# Designing a minibinder against NapF

The target is the ferredoxin-type protein NapF from Xanthomonadaceae, possibly one domain of it: MSEIRSPSRRALLFGRVPTAPRPAAIRPPWAKAEPEFLAACTRCDACVQACPEQVLIRDADGLPRFEARAGECTFCGDCVAACDSGAFEPADTLPWTLVAQVAGTCLSAQGVVCASCREVCPASAIRVSPGARGAPTIDVEACTGCGACVAPCPVDAITLQDTSAMEAVA

The starting binder has 67 residues: SEEIARIARMMETSDEGYELAKKMLKELRSAPDANSPETKAEIRMLKRLIHEHVRMKGKRAKKAAKQ

Modelled complex:
């Protein structure tokens, strides 16, 4: 047990919090990396209230999260403009590294004809094979992570995954 | 519309078109006729343009990460 190598705040943060992992919240576009976002965010709710698509909501800790089941992000930058605490990168940078992922519960993956996600994708990043010959493929080069495909999925088979988090863990 | 086409051409050569597209999208969404079919069509076109711009930035970032 290395929980008491140093009697500091760092030891309290790392050695004594044996919690089940919560689902990772997706921060608004252009949010700084999670450690920096948490350090800067004052929980003022300005970005949530500024979102014209109303796709930002408060999570259990009072922090903003992107809820793609509510709609799509249009990358307008109003959340960044509303923030006075420096929790965001400039809105002229890459908004995030999210890509859509399709689970095996997808109707097309199970042989049932469906193209709901392709029909709504503003970036034309989704290809559906004719005749329900497998799950749709996501062109990760085209996908912006906007979430438009999430709510229309009749079986909730689509999630957004942050590829930078996957790369860092792998 | 002619304004959207002008914005699309600007986006090919500069980031100013992207900023104009975001500004116009915000204006159209807050307009009294935001729910009219004509305004919704313009909103959809602006969303497509904005997504193309974001795609180009994501393509650069994903390419750098693979190297």

The target site is mostly loops, including the stretches around Phe75, Leu94, Pro122 and Cys143, with acidic residues such as Glu53, Glu72 and Asp78. Every structure and outcome here comes from computer prediction, with nothing measured. Each variant makes one change to the parent, the best design so far. The first parent has no reliably modelled position on the target.

## His51Trp

Would His51Trp count as an affinity-maturing change in the model?

Prediction: No, it erodes affinity. Tryptophan puts a larger, more hydrophobic ring on the binder's third helix. Neither version docks convincingly, so contacts cannot explain the loss. His51 stays.

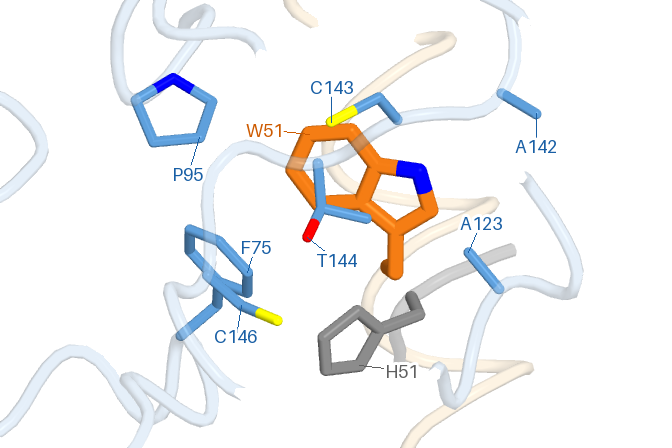
His51Trp near target Phe75, Ala123 and Thr144, with the old side chain gray, the new one orange and target residues blue. Dashes in these pictures mark polar contacts in a single prediction; a bond that most other predictions lack is treated as absent in the text.

## Gly58Arg

True or false: Gly58Arg weakens predicted binding.

Prediction: False, binding becomes stronger, and the complex takes on a definite arrangement. Glycine has no side chain, whereas arginine lies against target Leu94 and hydrogen-bonds to the backbone of target Cys143. Its long stem and hydrogen-donating tip probably anchor this part of the third helix. This variant becomes the parent.

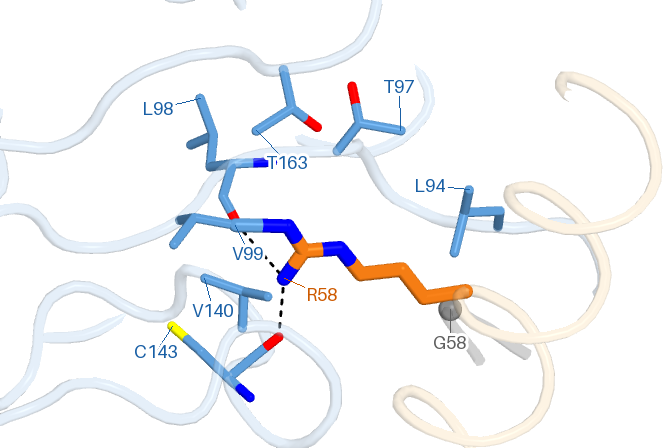
Gly58Arg with target Leu94, Val140 and Cys143.

## Val54Pro

If we swap in Val54Pro, does the modelled binder hold on any differently?

Prediction: Yes, its hold is far weaker. Val54, on the third helix, nestles against target Phe75, Pro95 and Thr144. Proline lacks the backbone NH that a helix needs and probably distorts this segment. The docking becomes uncertain, and valine is kept.

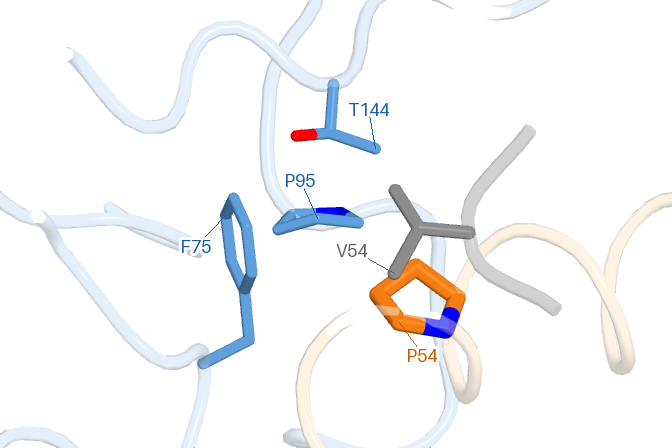
Val54Pro with target Phe75, Pro95 and Thr144.

## Ile50Phe

How would Ile50Phe change the predicted interaction?

Prediction: It would weaken it. Ile50, one turn before Val54, also rests on target Phe75. Pairing two aromatic rings sounds attractive, but the variant has no dependable placement, perhaps because the rigid ring fits poorly here. Isoleucine remains.

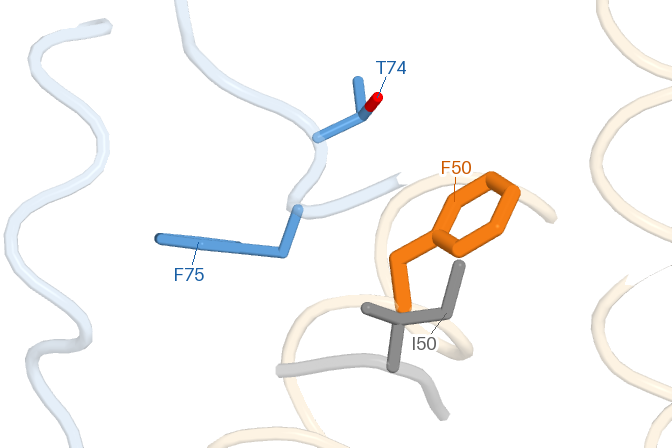
Ile50Phe with target Thr74 and Phe75.

## Lys47Val

Should Lys47Val be considered a gain-of-binding variant in the model?

Prediction: No, it loses a great deal of binding. Lys47 reaches from the third helix to form a salt bridge with target Glu72. Short, uncharged valine cannot, which may be why the binder no longer settles in place. Lysine stays.

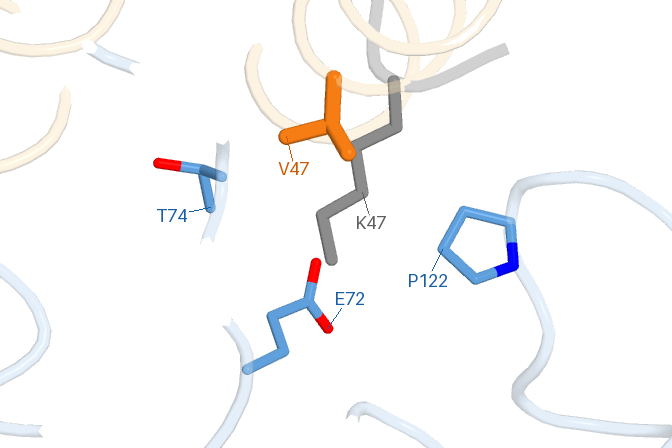
Lys47Val with target Glu72, Thr74 and Pro122.

## Arg58Leu

Would Arg58Leu mature the computed affinity?

Prediction: No, affinity falls, and the docking is in doubt. Leucine might seem a good partner for target Leu94, but its side chain cannot replace arginine's hydrogen bond to the target Cys143 backbone. Hydrophobic contact alone appears insufficient, and the parent stands.

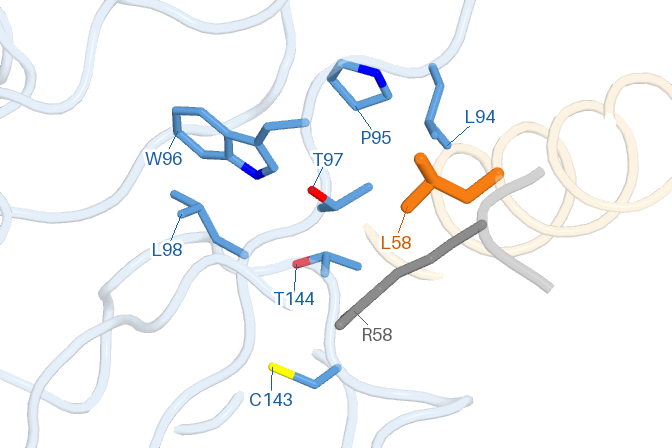
Arg58Leu with target Leu94, Leu98 and Cys143.

## Arg58Gln

True or false: Arg58Gln makes a weaker predicted binder.

Prediction: True, it becomes weaker, with no clear bound arrangement. Glutamine can donate hydrogen bonds but is shorter and neutral. Taken with glycine and leucine, this suggests that the position needs arginine's reach, its charged tip or both. Arg58 is retained.

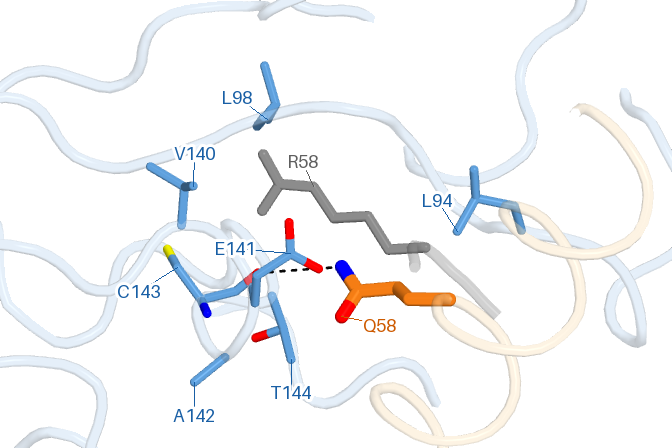
Arg58Gln with target Leu94, Val140 and Cys143.

## Ala61Asn

With Ala61Asn, is the binder expected to hold on any differently?

Prediction: Not really; it is about the same. Ala61, late in the third helix, only grazes target Leu94, while asparagine leans on it more fully. A polar amide probably gains little from that hydrophobic neighbour. Alanine stays.

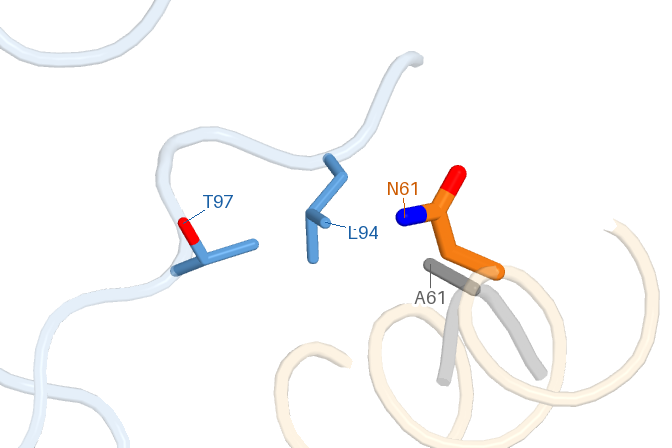
Ala61Asn with target Leu94 and Thr97.

## Lys26Glu

How would Lys26Glu affect the modelled interaction?

Prediction: It would weaken it. Lys26, on the binder's second helix, lies against target Asp78 and forms a salt bridge with it. Glutamate puts two negative charges close together, likely turning attraction into repulsion. Elsewhere, binder Tyr18 gains a hydrogen bond to the target Phe75 backbone, while binder Arg29 leaves target Thr74. The change is dropped.

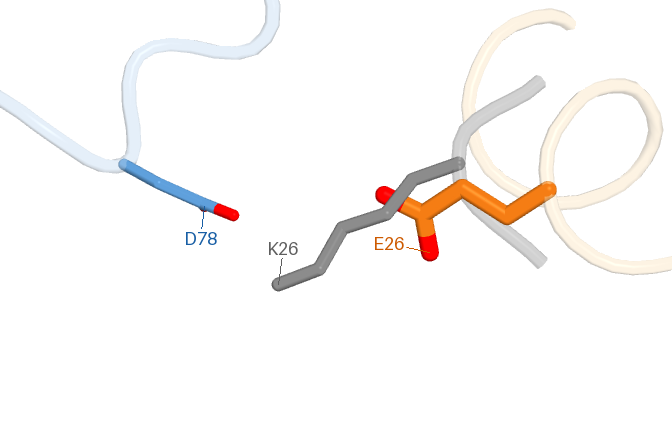
Lys26Glu with target Asp78.

## Lys22Leu

Is Lys22Leu a predicted gain-of-binding variant?

Prediction: No, it is roughly neutral. From the second helix, both side chains press against target Phe75 and Cys76, suggesting that lysine contributes mainly through its hydrocarbon stem. Other shifts may cancel out: binder Tyr18 and Lys26 gain contacts, while binder Arg29 and Lys57 lose some. The parent is unchanged.

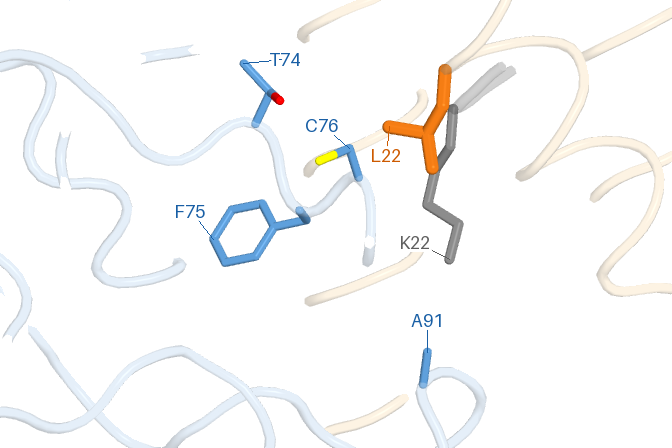
Lys22Leu with target Phe75 and Cys76.

## Leu25Glu

Would Leu25Glu be an affinity-maturing change in the model?

Prediction: No, it lowers affinity. Leu25, on the second helix, sits against target Thr74. Glutamate gives up that contact and brings a negative charge near target Glu53, and binder Arg29 also slips off Thr74. New hydrogen bonds from binder Tyr18 and Lys22 to the target backbone apparently do not compensate. Leucine stays.

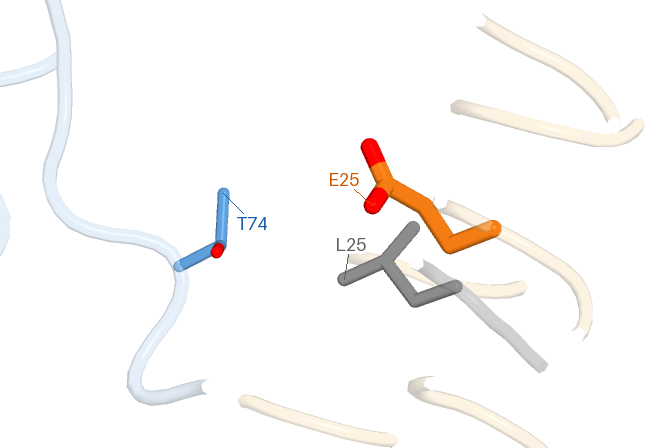
Leu25Glu with target Thr74.

## Leu25Gly

True or false: Leu25Gly reduces predicted binding.

Prediction: True, and the binder's placement becomes unreliable. Glycine leaves no side chain to meet target Thr74 and may loosen the helix. Since it adds no charge, the two substitutions together suggest that leucine's hydrophobic contact matters in itself. Leu25 is kept.

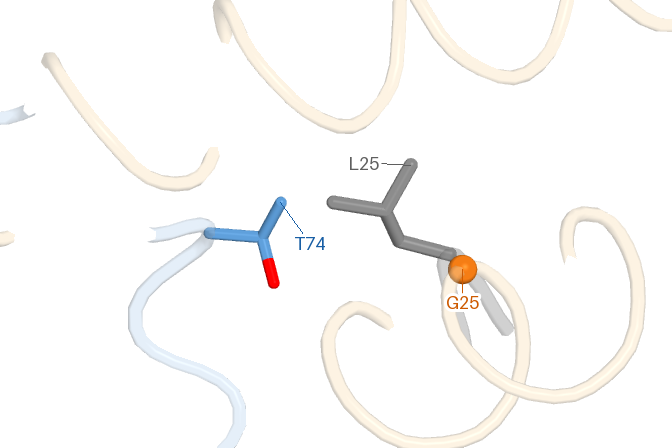
Leu25Gly with target Thr74.

## Lys22Arg

If we swap in Lys22Arg, does the modelled hold change?

Prediction: Yes, the binder holds on better. Lysine rests on target Phe75 and Cys76. Arginine keeps the Cys76 contact and hydrogen-bonds to the backbones of target Phe75 and Ala91. Its broad guanidinium group can bridge two loop segments, a plausible advantage over both lysine and leucine. This variant is the new parent, carrying Arg22 and Arg58.

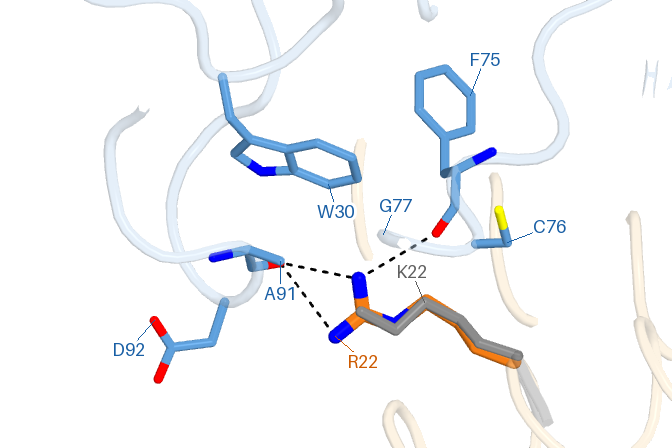
Lys22Arg with target Phe75, Cys76 and Ala91.

## Lys47Arg

How would Lys47Arg change the computed interaction?

Prediction: It would weaken it greatly. In this parent, Lys47 pairs with target Glu72 and touches target Pro122. Arginine keeps both contacts and adds a hydrogen bond to the target Val120 backbone, while binder Arg29 gains a salt bridge to Glu72. These contacts do not explain the loss. Lysine stays, having outperformed both valine and arginine.

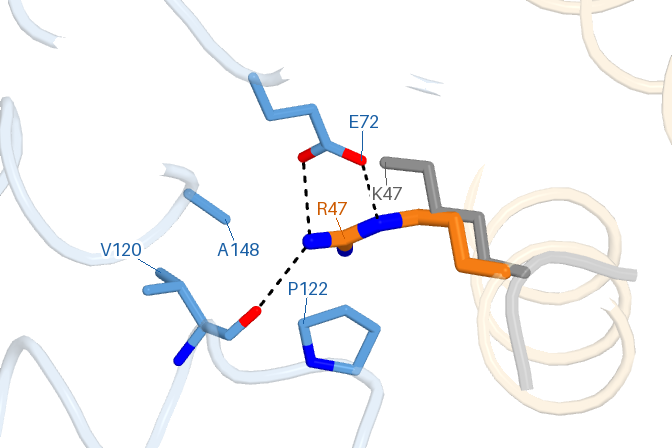
Lys47Arg with target Glu72, Val120 and Pro122.

## Val54Pro with Arg22 present

Should Val54Pro be considered a predicted gain-of-binding variant in this parent?

Prediction: No, it again loses binding heavily. Valine still meets target Phe75, Pro95 and Thr144, and proline again leaves the docking unresolved. Arg22, on the neighbouring helix, does not seem to offset the likely distortion. Val54 remains.

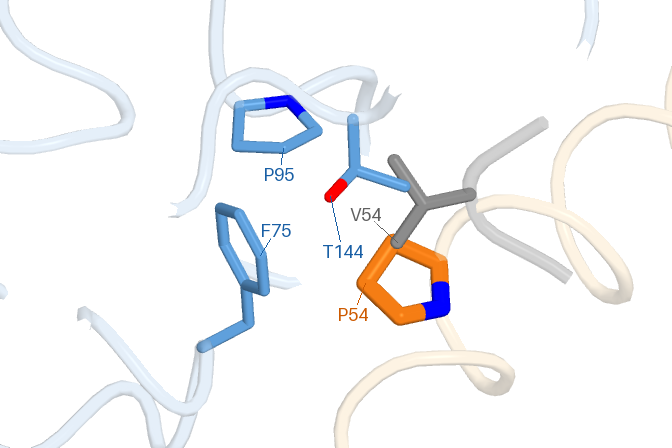
Val54Pro in the Arg22 parent, with target Phe75, Pro95 and Thr144.

## Lys57Leu

Would Lys57Leu mature the predicted affinity?

Prediction: Yes, by a large margin. Lys57, on the third helix, hydrogen-bonds to the backbone of target Asp92. Leucine trades that bond for close contact with target Thr93 and Leu94. Covering this partly hydrophobic surface is probably worth more than a hydrogen bond from a flexible lysine, for which water competes. The change is kept.

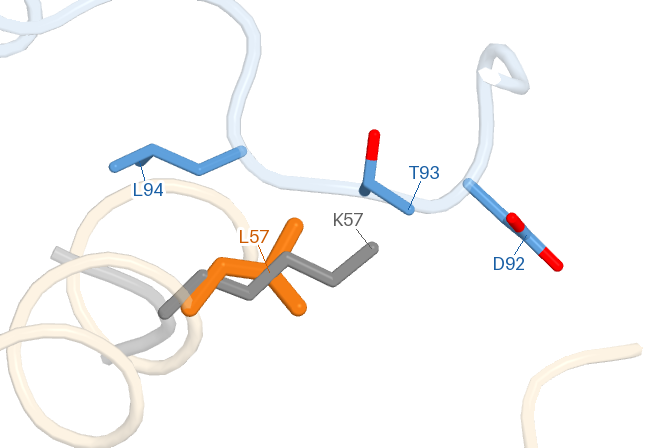
Lys57Leu with target Asp92, Thr93 and Leu94.

## The resulting design

The best design combines Gly58Arg, Lys22Arg and Lys57Leu. It is predicted to bind far better than the start, through a confidently modelled interface.

Its sequence is: SEEIARIARMMETSDEGYELARKMLKELRSAPDANSPETKAEIRMLKRLIHEHVRMLRKRAKKAAKQ

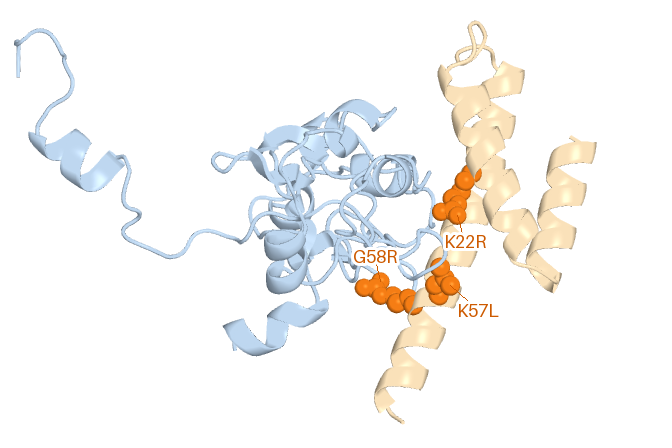
The final complex, with the target pale blue, the binder pale orange and the side chains that differ from the start as orange spheres.

## What NapF wants from a binder

The predictions favor two helices presenting hydrophobic side chains to the target's loops. Binder Ile50 and Val54 share target Phe75, Leu25 covers target Thr74, and Leu57 meets target Thr93 and Leu94. Position 51 prefers histidine to tryptophan; in the final model, His51 hydrogen-bonds to target Thr144 and contacts target Pro122, Ala123 and Cys146.

They also favor arginine where target backbone is within reach: binder Arg22 bonds to Phe75 and Ala91, and binder Arg58 finally bonds to both Val140 and Cys143. Lysines suit binder positions 26 and 47, opposite target Asp78 and Glu72. Binder Arg29 pairs with target Glu53, although no variant changes it.

The predictions argue against acidic residues at binder positions 25 and 26, glycine at 25, larger rings at 50 and 51, and proline at 54. Extra contacts alone are no guarantee: asparagine at 61 leaves predicted binding about level, and arginine at 47 sharply reduces it.